User: A tyrosine on a helix of the target, a DUF7660 family protein from an unclassified Pseudomonas, lies where two loops of a nanobody meet it. How do mutations in that nanobody affect the interface?

Target: MDLQTLLHQVHDDQTFLRFARALMADKTAHSSESTEWQNDTVEGFLESAIAWAEDSDFGIGQGLQPSNPWQQFAVFLYCGKIYE

Starting nanobody: QVQLQESGGGLVQAGGSLRLSCAASGGFFRNYNVAWFRQAPGKAREFAAGIRSRDGSTDYEDSVKGRFTISRDNAKNTMYLQMNSLKPEDTAVYYCAAGLPLYTDFDPENPNRYYWGKGTQVTVSS

Computed backbone of the complex, before any changes:
């Protein structure tokens, strides 16, 4: 399971879903007390993803391309895992 | 957002050693590509050492290879830079940095890719 490689490859609905399934499997493989996941609730996950999007201009400020909104949405989900 | 705090800088004589530490809060280092960059007075910021989130692989700038060792302790959420055989040209402000794992290279010319610490001064006297 290689979340970072899948995230980098996102450019359409098929690659987005591949990433999303890997993110789900990643949560299943890690307990709620893992040091890798910041959030254990749907509310917390969404709050973190939204905070990242607002802080980063939906990733544009960090180098994401507006021509690839699928990757922006995938990073949004990833930040539900990792952002505070 | 992830917040980074460096420590361990200081004055050391040439040939000496220092260990820099970087503690993270608001995020876990395991989830980020993490690196040390440095900036000497009057020079551009340059990459020194990095660890990739994906597989833990490391990379070093040629001028520090064999002398510096980057490591991380995921349980303590801390990254380290062990610096041995220090030279006056290693004098710089050293910055801890963490970036989303979208890029495989460590690029000081794209600082917006990273969350940055405030830096710690390392001074090597001859």
């Amino acid at each position: 399971m290689d979340l970072q490689t899948l995230l980098h490859q996102v450019h359409d609905d098929q690659t987005f879903l591949r990433f999303a399934r890997a993110l789900m499997a990643d949560k299943t493989a890690h307990s709620s007390e893992s040091t890798e996941w910041q959030n254990d609730t749907v509310e917390g996950f969404l709050e973190s993803a939204i905070a990242w999007a607002e802080d980063s201009d939906f990733g544009i400020g960090q180098g994401l391309q507006p021509s690839n909104p699928w990757q922006q949405f995938a990073v949004f989900l990833y930040c539900g895992k990792i952002y505070e | 957002q992830v917040q980074l705090q460096e420590s361990g800088g200081g004055l050391v004589q040439a040939g000496g050693s220092l260990r820099l530490s970087c503690a993270a809060s608001g995020g876990f280092f395991r989830n980020y590509n993490v690196a040390w960059f440095r900036q000497a007075p009057g020079k551009a910021r340059e990459f020194a050492a990095g660890i990739r989130s994906r597989d833990g692989s490391t990379d070093y700038e040629d001028s520090v290879k064999g002398r510096f060792t980057i490591s991380r302790d995921n349980a303590k959420n801390t990254m380290y830079l062990q610096m041995n055989s220090l030279k006056p040209e290693d004098t710089a402000v050293y910055y801890c940095a963490a970036g989303l794992p979208l890029y495989t290279d460590f690029d000081p010319e794209n600082p917006n890719r990273y969350y940055w610490g405030k830096g710690t001064q390392v001074t090597v006297s001859s």

Expert: Every structure and binding effect here is a prediction, not a measurement. Numbering runs sequentially along each chain, with no antibody scheme, making that target tyrosine Y78. Mutations are always in the binder, and the residues they touch are the target's. Each step is compared with the parent sequence, the best design so far.

User: In CDR1, R30 forms a salt bridge with E36 and Y32 rests on I82. In CDR2, R54 pairs with D2 and hydrogen-bonds to T5. What happens to affinity with R30Y, Y32D and R54Y?

Expert: Predicted affinity falls sharply. The variant cannot be placed reliably, so its contacts are unknown. Removing both salt bridges and putting a charge beside hydrophobic I82 are plausible causes.

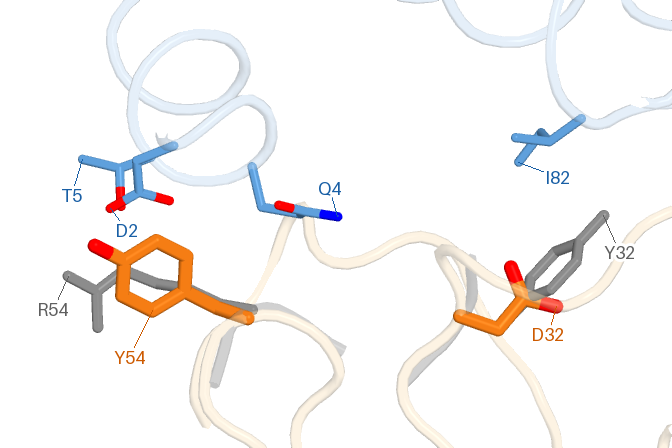
R54Y and Y32D near target D2, Q4, T5 and I82, overlaid on the parent pose, with old side chains gray, new ones orange and target residues blue. Dashes in these pictures mark polar contacts in a single prediction; some don't hold up in repeat predictions, and the text doesn't count them.

User: N31 hydrogen-bonds to E36 and Y78 and, like Y32, touches I82. In CDR3, P101 lies against Q4 and Y78, while N112 grazes G61 and Q62. Would N31K, Y32R, P101F and N112D be an upgrade?

Expert: No, a large predicted downgrade, with no dependable pose. Long cationic side chains may suit I82 poorly, and phenylalanine may crowd the proline's space.

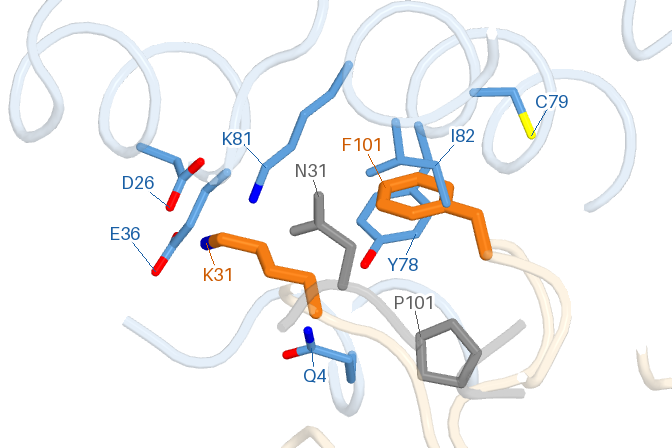
P101F and N31K overlaid on the parent pose, near target Q4, E36, Y78 and I82.

User: G26 and G27 only brush Q38, I82 and E84, while Y32 leans on I82. What do G26N, G27A and Y32E do to affinity?

Expert: They reduce it, according to the prediction, and the pose is uncertain. Another charge at 32 may be responsible, though losing glycine flexibility could also matter.

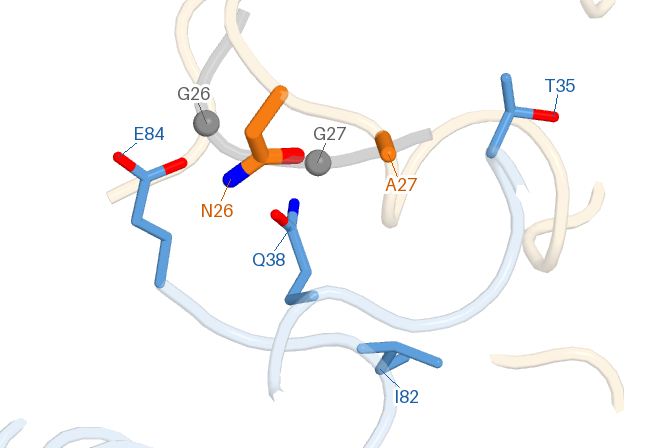
G27A and G26N overlaid on the parent pose, near target T35, Q38, I82 and E84.

User: F29 has no lasting contact, N31 meets E36, Y78 and I82, and L102 sits among L7, L64 and V75, its backbone bonded to H8. Is a variant with F29I, N31F and L102V likely to gain or lose affinity?

Expert: It is predicted to gain a great deal, and becomes the parent sequence. I29 makes no steady contact, F31 lies against E36 and I82, and V102 keeps the leucine's contacts while adding Q71. Binder Y103 gains a hydrogen bond to the L64 backbone. Compact valine may seat the loop better while phenylalanine covers I82, but their contributions cannot be separated.

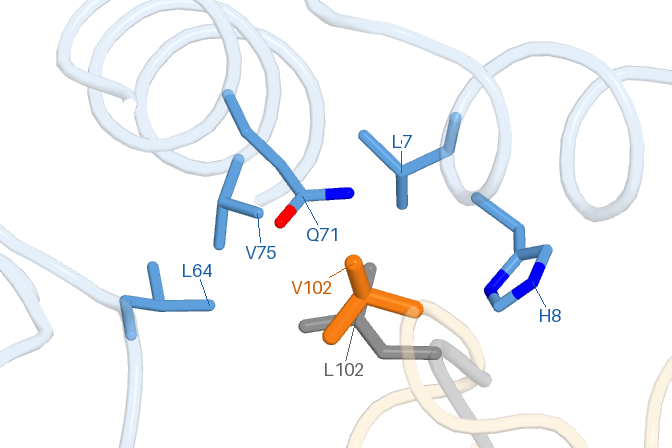
L102V among target L7, H8, L64, Q71 and V75.

User: P101 rests on Q4 and Y78, R113 skims Q62, and Y115 hydrogen-bonds to Q62. Would P101T, R113K and Y115G disrupt binding?

Expert: Yes, predicted binding is badly disrupted, and no trustworthy pose emerges. Replacing proline and introducing glycine could loosen CDR3, and glycine cannot make the tyrosine's hydrogen bond.

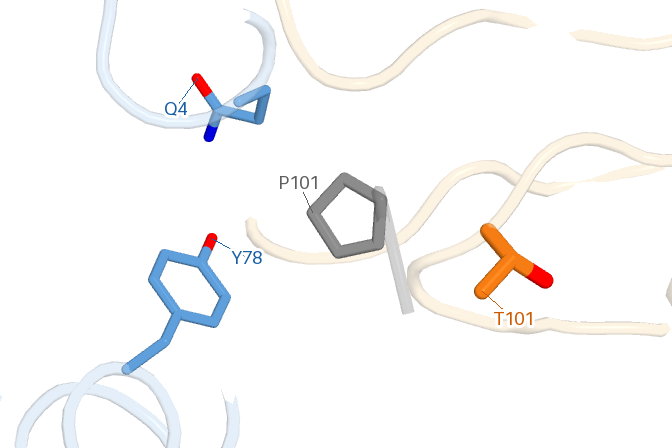
P101T overlaid on the parent pose, beside target Q4 and Y78.

User: G27 grazes E84, F31 contacts E36 and I82, and P101 contacts Q4 and Y78. Is binding enhanced by G27K, F31Y and P101Y?

Expert: No, it is greatly diminished in the prediction. The K27 backbone bonds to E84, and Y31 hydrogen-bonds to Q4 and E36. However, Y101 touches Q4 and H8 instead of Y78, and binder L100 loses C79. The new polar contacts apparently cannot make up for disturbed nonpolar packing.

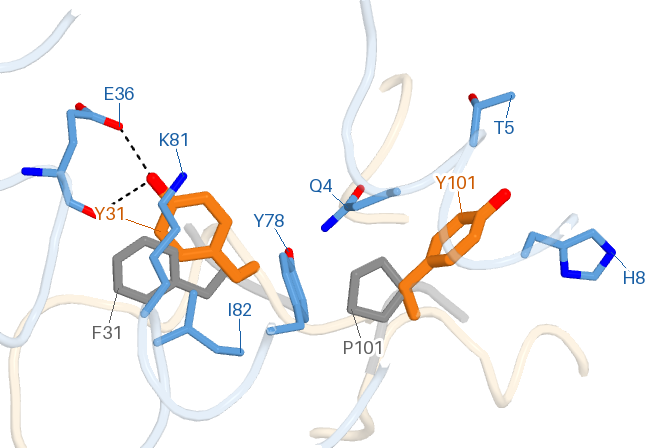
F31Y and P101Y with target Q4, H8, E36, Y78 and I82.

User: R52 in CDR2 has no steady target contact. What happens to affinity with R52Y?

Expert: Predicted affinity rises, and the mutation is carried forward. Y52 also stays clear of the target. Binder F28 picks up E84, while binder Q1 loses its backbone bond to that residue. These contacts do not explain the gain, which may come indirectly through loop shape.

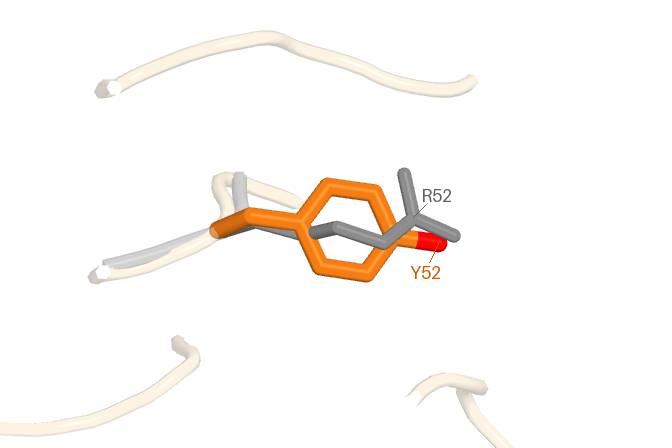
R52Y, with no target residue close enough to draw.

User: L100 contacts W52, Y78 and C79, and V102 sits among L7, L64, Q71 and V75. Y103 hydrogen-bonds to the backbone of Q62, G63 and L64, a stretch N112 skirts. Suppose someone swapped in L100E, V102G, Y103L and N112Y. An upgrade?

Expert: No, a steep predicted downgrade, without a credible pose. Glutamate probably brings charge into a nonpolar patch, glycine leaves a cavity, and leucine lacks the tyrosine's hydroxyl.

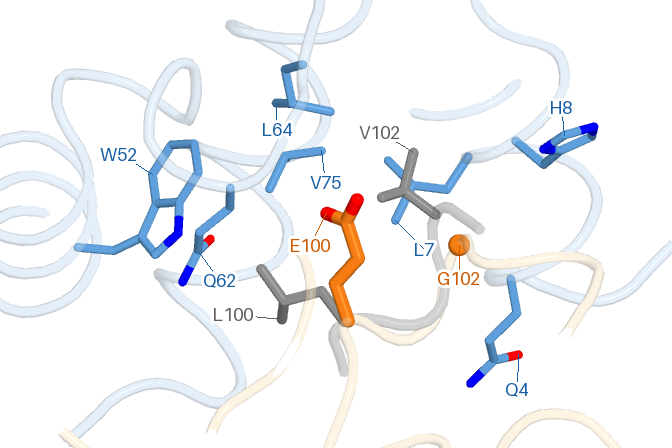
V102G and L100E overlaid on the parent pose, near target L7, W52, L64 and V75.

User: F28 touches Q38 and E84, R30 bonds to T35 and E36, S53 grazes Q4 and Y78, and R54 lies along D2 and Q4. What do F28G, R30S, S53G and R54S do to affinity?

Expert: They reduce predicted affinity substantially, and the pose shifts. G28, S30 and G53 make only glancing contacts, while S54 bonds to Q4 and T35. Binder F31 moves from E36 and Q38 toward W52, C79 and Y83, and binder Y32 leaves I82. The arginines may help hold the nanobody in register.

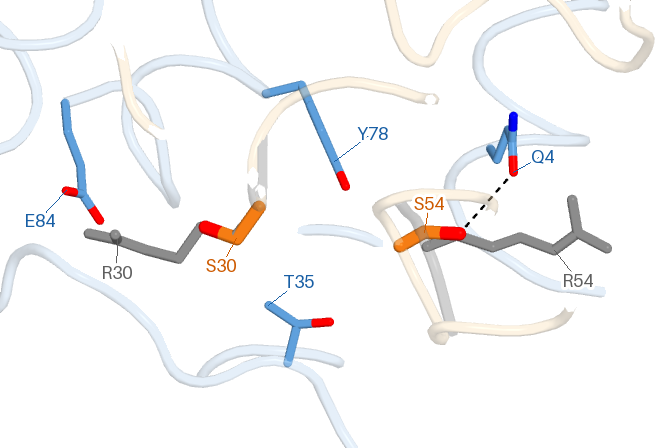
R54S and R30S near target Q4, T35, Y78 and E84, with the old binder laid onto the new pose.

User: F28 lies on Q38 and E84, V102 fills the pocket by L7, and N112 brushes the stretch around G61. Are F28K, V102F and N112D likely to gain or lose affinity?

Expert: They are predicted to lose a lot. K28 bonds to the T35 backbone, and D112 remains peripheral. F102 keeps H8, L64 and V75 but loses L7 and Q71, suggesting that the ring fits the pocket poorly.

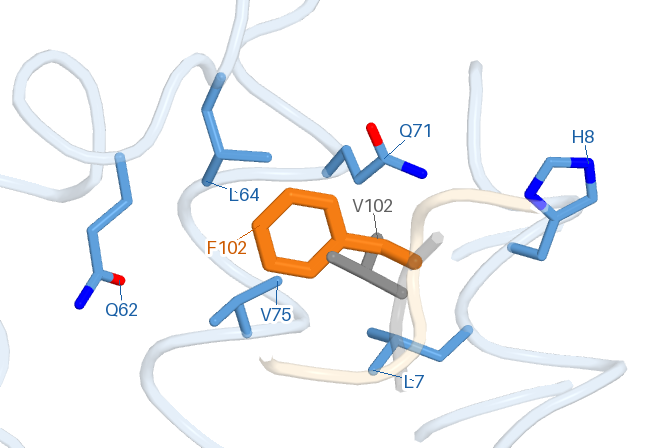
V102F among target L7, H8, L64, Q71 and V75.

User: T104 rests against H8. Would T104I disrupt binding?

Expert: Yes, severely, in the prediction. I104 still touches H8, so the local contact offers no explanation. Farther away, binder F31 trades E36 and Q38 for C79 and Y83, hinting that CDR1 settles differently in this background.

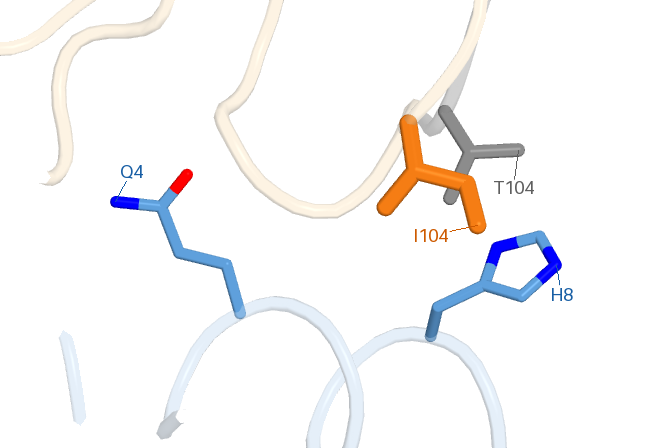
T104I beside target Q4 and H8.

User: G26 grazes E84, R113 grazes Q62, and Y115 hydrogen-bonds to Q62. Is binding enhanced by G26A, R113P and Y115A?

Expert: No, predicted binding is much diminished. A26 and A115 have no steady contacts, and P113 only skims Q62. Losing the tyrosine's bond may matter, as may proline's constraint on the backbone.

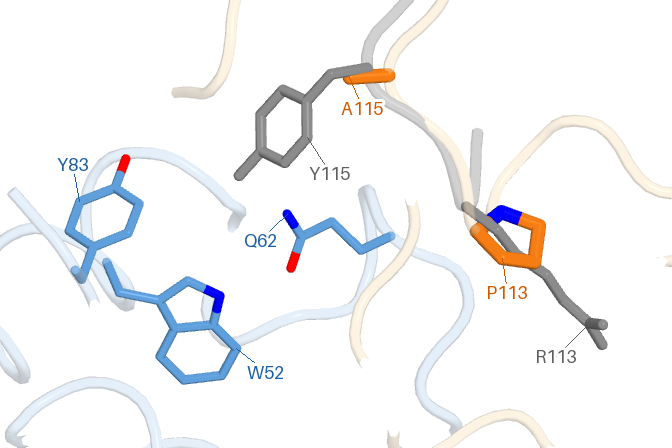
Y115A and R113P near target W52, Q62 and Y83.

User: R54 contacts D2 and Q4, L100 contacts W52, Y78 and C79, and V102 sits among L7, L64, Q71 and V75. What happens to affinity with R54N, L100F and V102I?

Expert: Predicted affinity falls steeply. N54 leaves D2 and makes backbone bonds to Y78 and K81. F100 exchanges the leucine's partners for Q62, and I102 loses L7 and V75. The larger CDR3 side chains seem unable to seat as deeply.

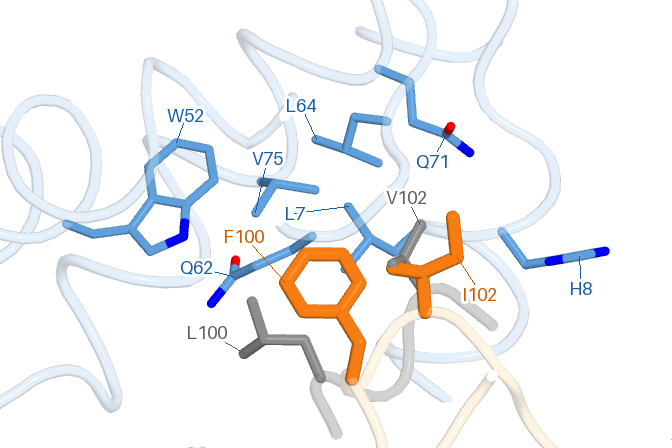
V102I and L100F near target L7, W52, Q62, L64 and V75.

User: G26 brushes E84, R30 bonds to T35 and E36, and Y103 bonds to the backbone from Q62 to L64. Would G26F, R30Y and Y103S be an upgrade?

Expert: No, a major predicted downgrade, and the binder's placement is unresolved. Tyrosine cannot replace the salt bridge, and serine is probably too short to reach that backbone.

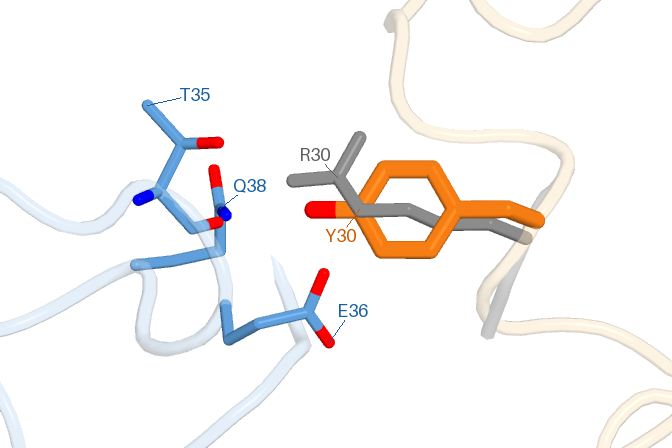
R30Y overlaid on the parent pose, near target T35, E36 and Q38.

User: F28 touches Q38 and E84, T104 touches H8, and neither G99 nor N110 has a steady contact. What do F28G, G99A, T104I and N110K do to affinity?

Expert: They raise predicted affinity, and all four enter the parent sequence. G28 just grazes E84, I104 stays on H8, and A99 and K110 make no lasting contact. Binder Y103 now also lies against L64. Since T104I alone fares badly, its effect appears to depend on its companions, perhaps through loop shape.

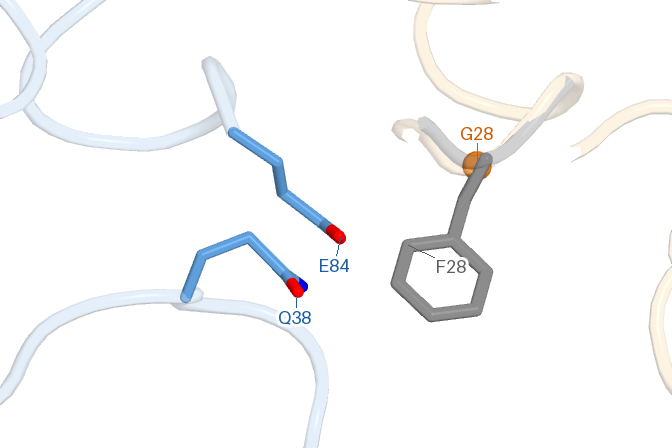
F28G near target Q38 and E84.

User: G26 still only skims E84. Is G26N likely to gain or lose affinity?

Expert: Likely neither; predicted affinity holds, and the parent sequence stays. N26 also skims E84, while binder Y32 loses I82. This position is probably too peripheral for asparagine to matter.

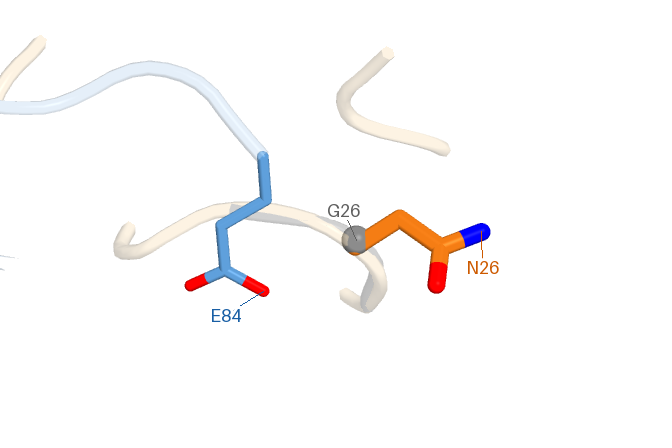
G26N beside target E84.

User: I104 lies against H8. Would I104N disrupt binding?

Expert: No, predicted binding looks undisturbed, and the parent sequence is unchanged. N104 keeps the contact and adds a hydrogen bond to H8. Histidine accommodates polar and nonpolar neighbors, which may explain the even trade.

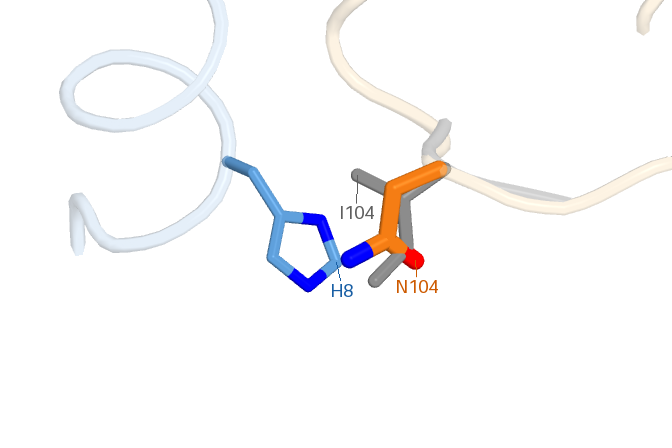
I104N beside target H8.

User: Which design comes out best, and what does this target want from a binder?

Expert: The best carries F28G, F29I, N31F, R52Y, G99A, L102V, T104I and N110K. It is predicted to bind far better than the start, with a confidently modelled interface.

Final nanobody: QVQLQESGGGLVQAGGSLRLSCAASGGGIRFYNVAWFRQAPGKAREFAAGIYSRDGSTDYEDSVKGRFTISRDNAKNTMYLQMNSLKPEDTAVYYCAAALPVYIDFDPEKPNRYYWGKGTQVTVSS

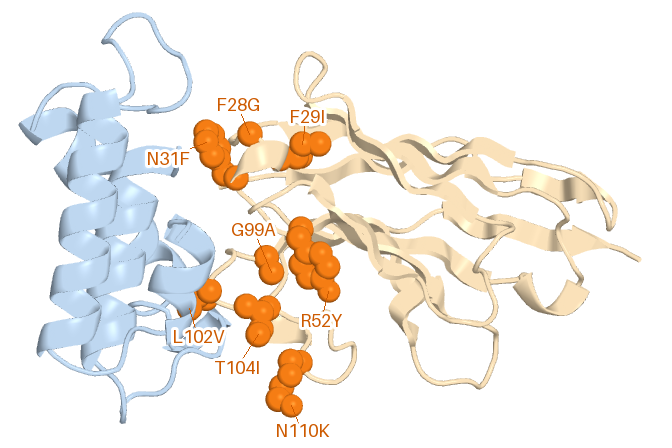
The final complex, with the target pale blue, the binder pale orange and side chains that differ from the start as orange spheres.

The predictions favor a closely fitted CDR3: leucine at 100 against target W52, Y78 and C79, proline at 101 on Q4 and Y78, and compact valine at 102 among L7, L64, Q71 and V75, its backbone bonded to H8. Tyrosines at binder 103 and 115 supply hydrogen bonds around target Q62.

Around that core, they favor aromatics at binder 31 and 32 over target I82, and arginines at 30 and 54 facing acidic E36 and D2. Tyrosine at binder 52 helps without steady contact, and in the final background 104 accepts isoleucine or asparagine.

They disfavor extra bulk at binder 100 to 102, charge at 32 or 100, and removing those arginines or the tyrosines at 103 and 115. Most of these preferences are inferred from combined mutations, so no single one is proven.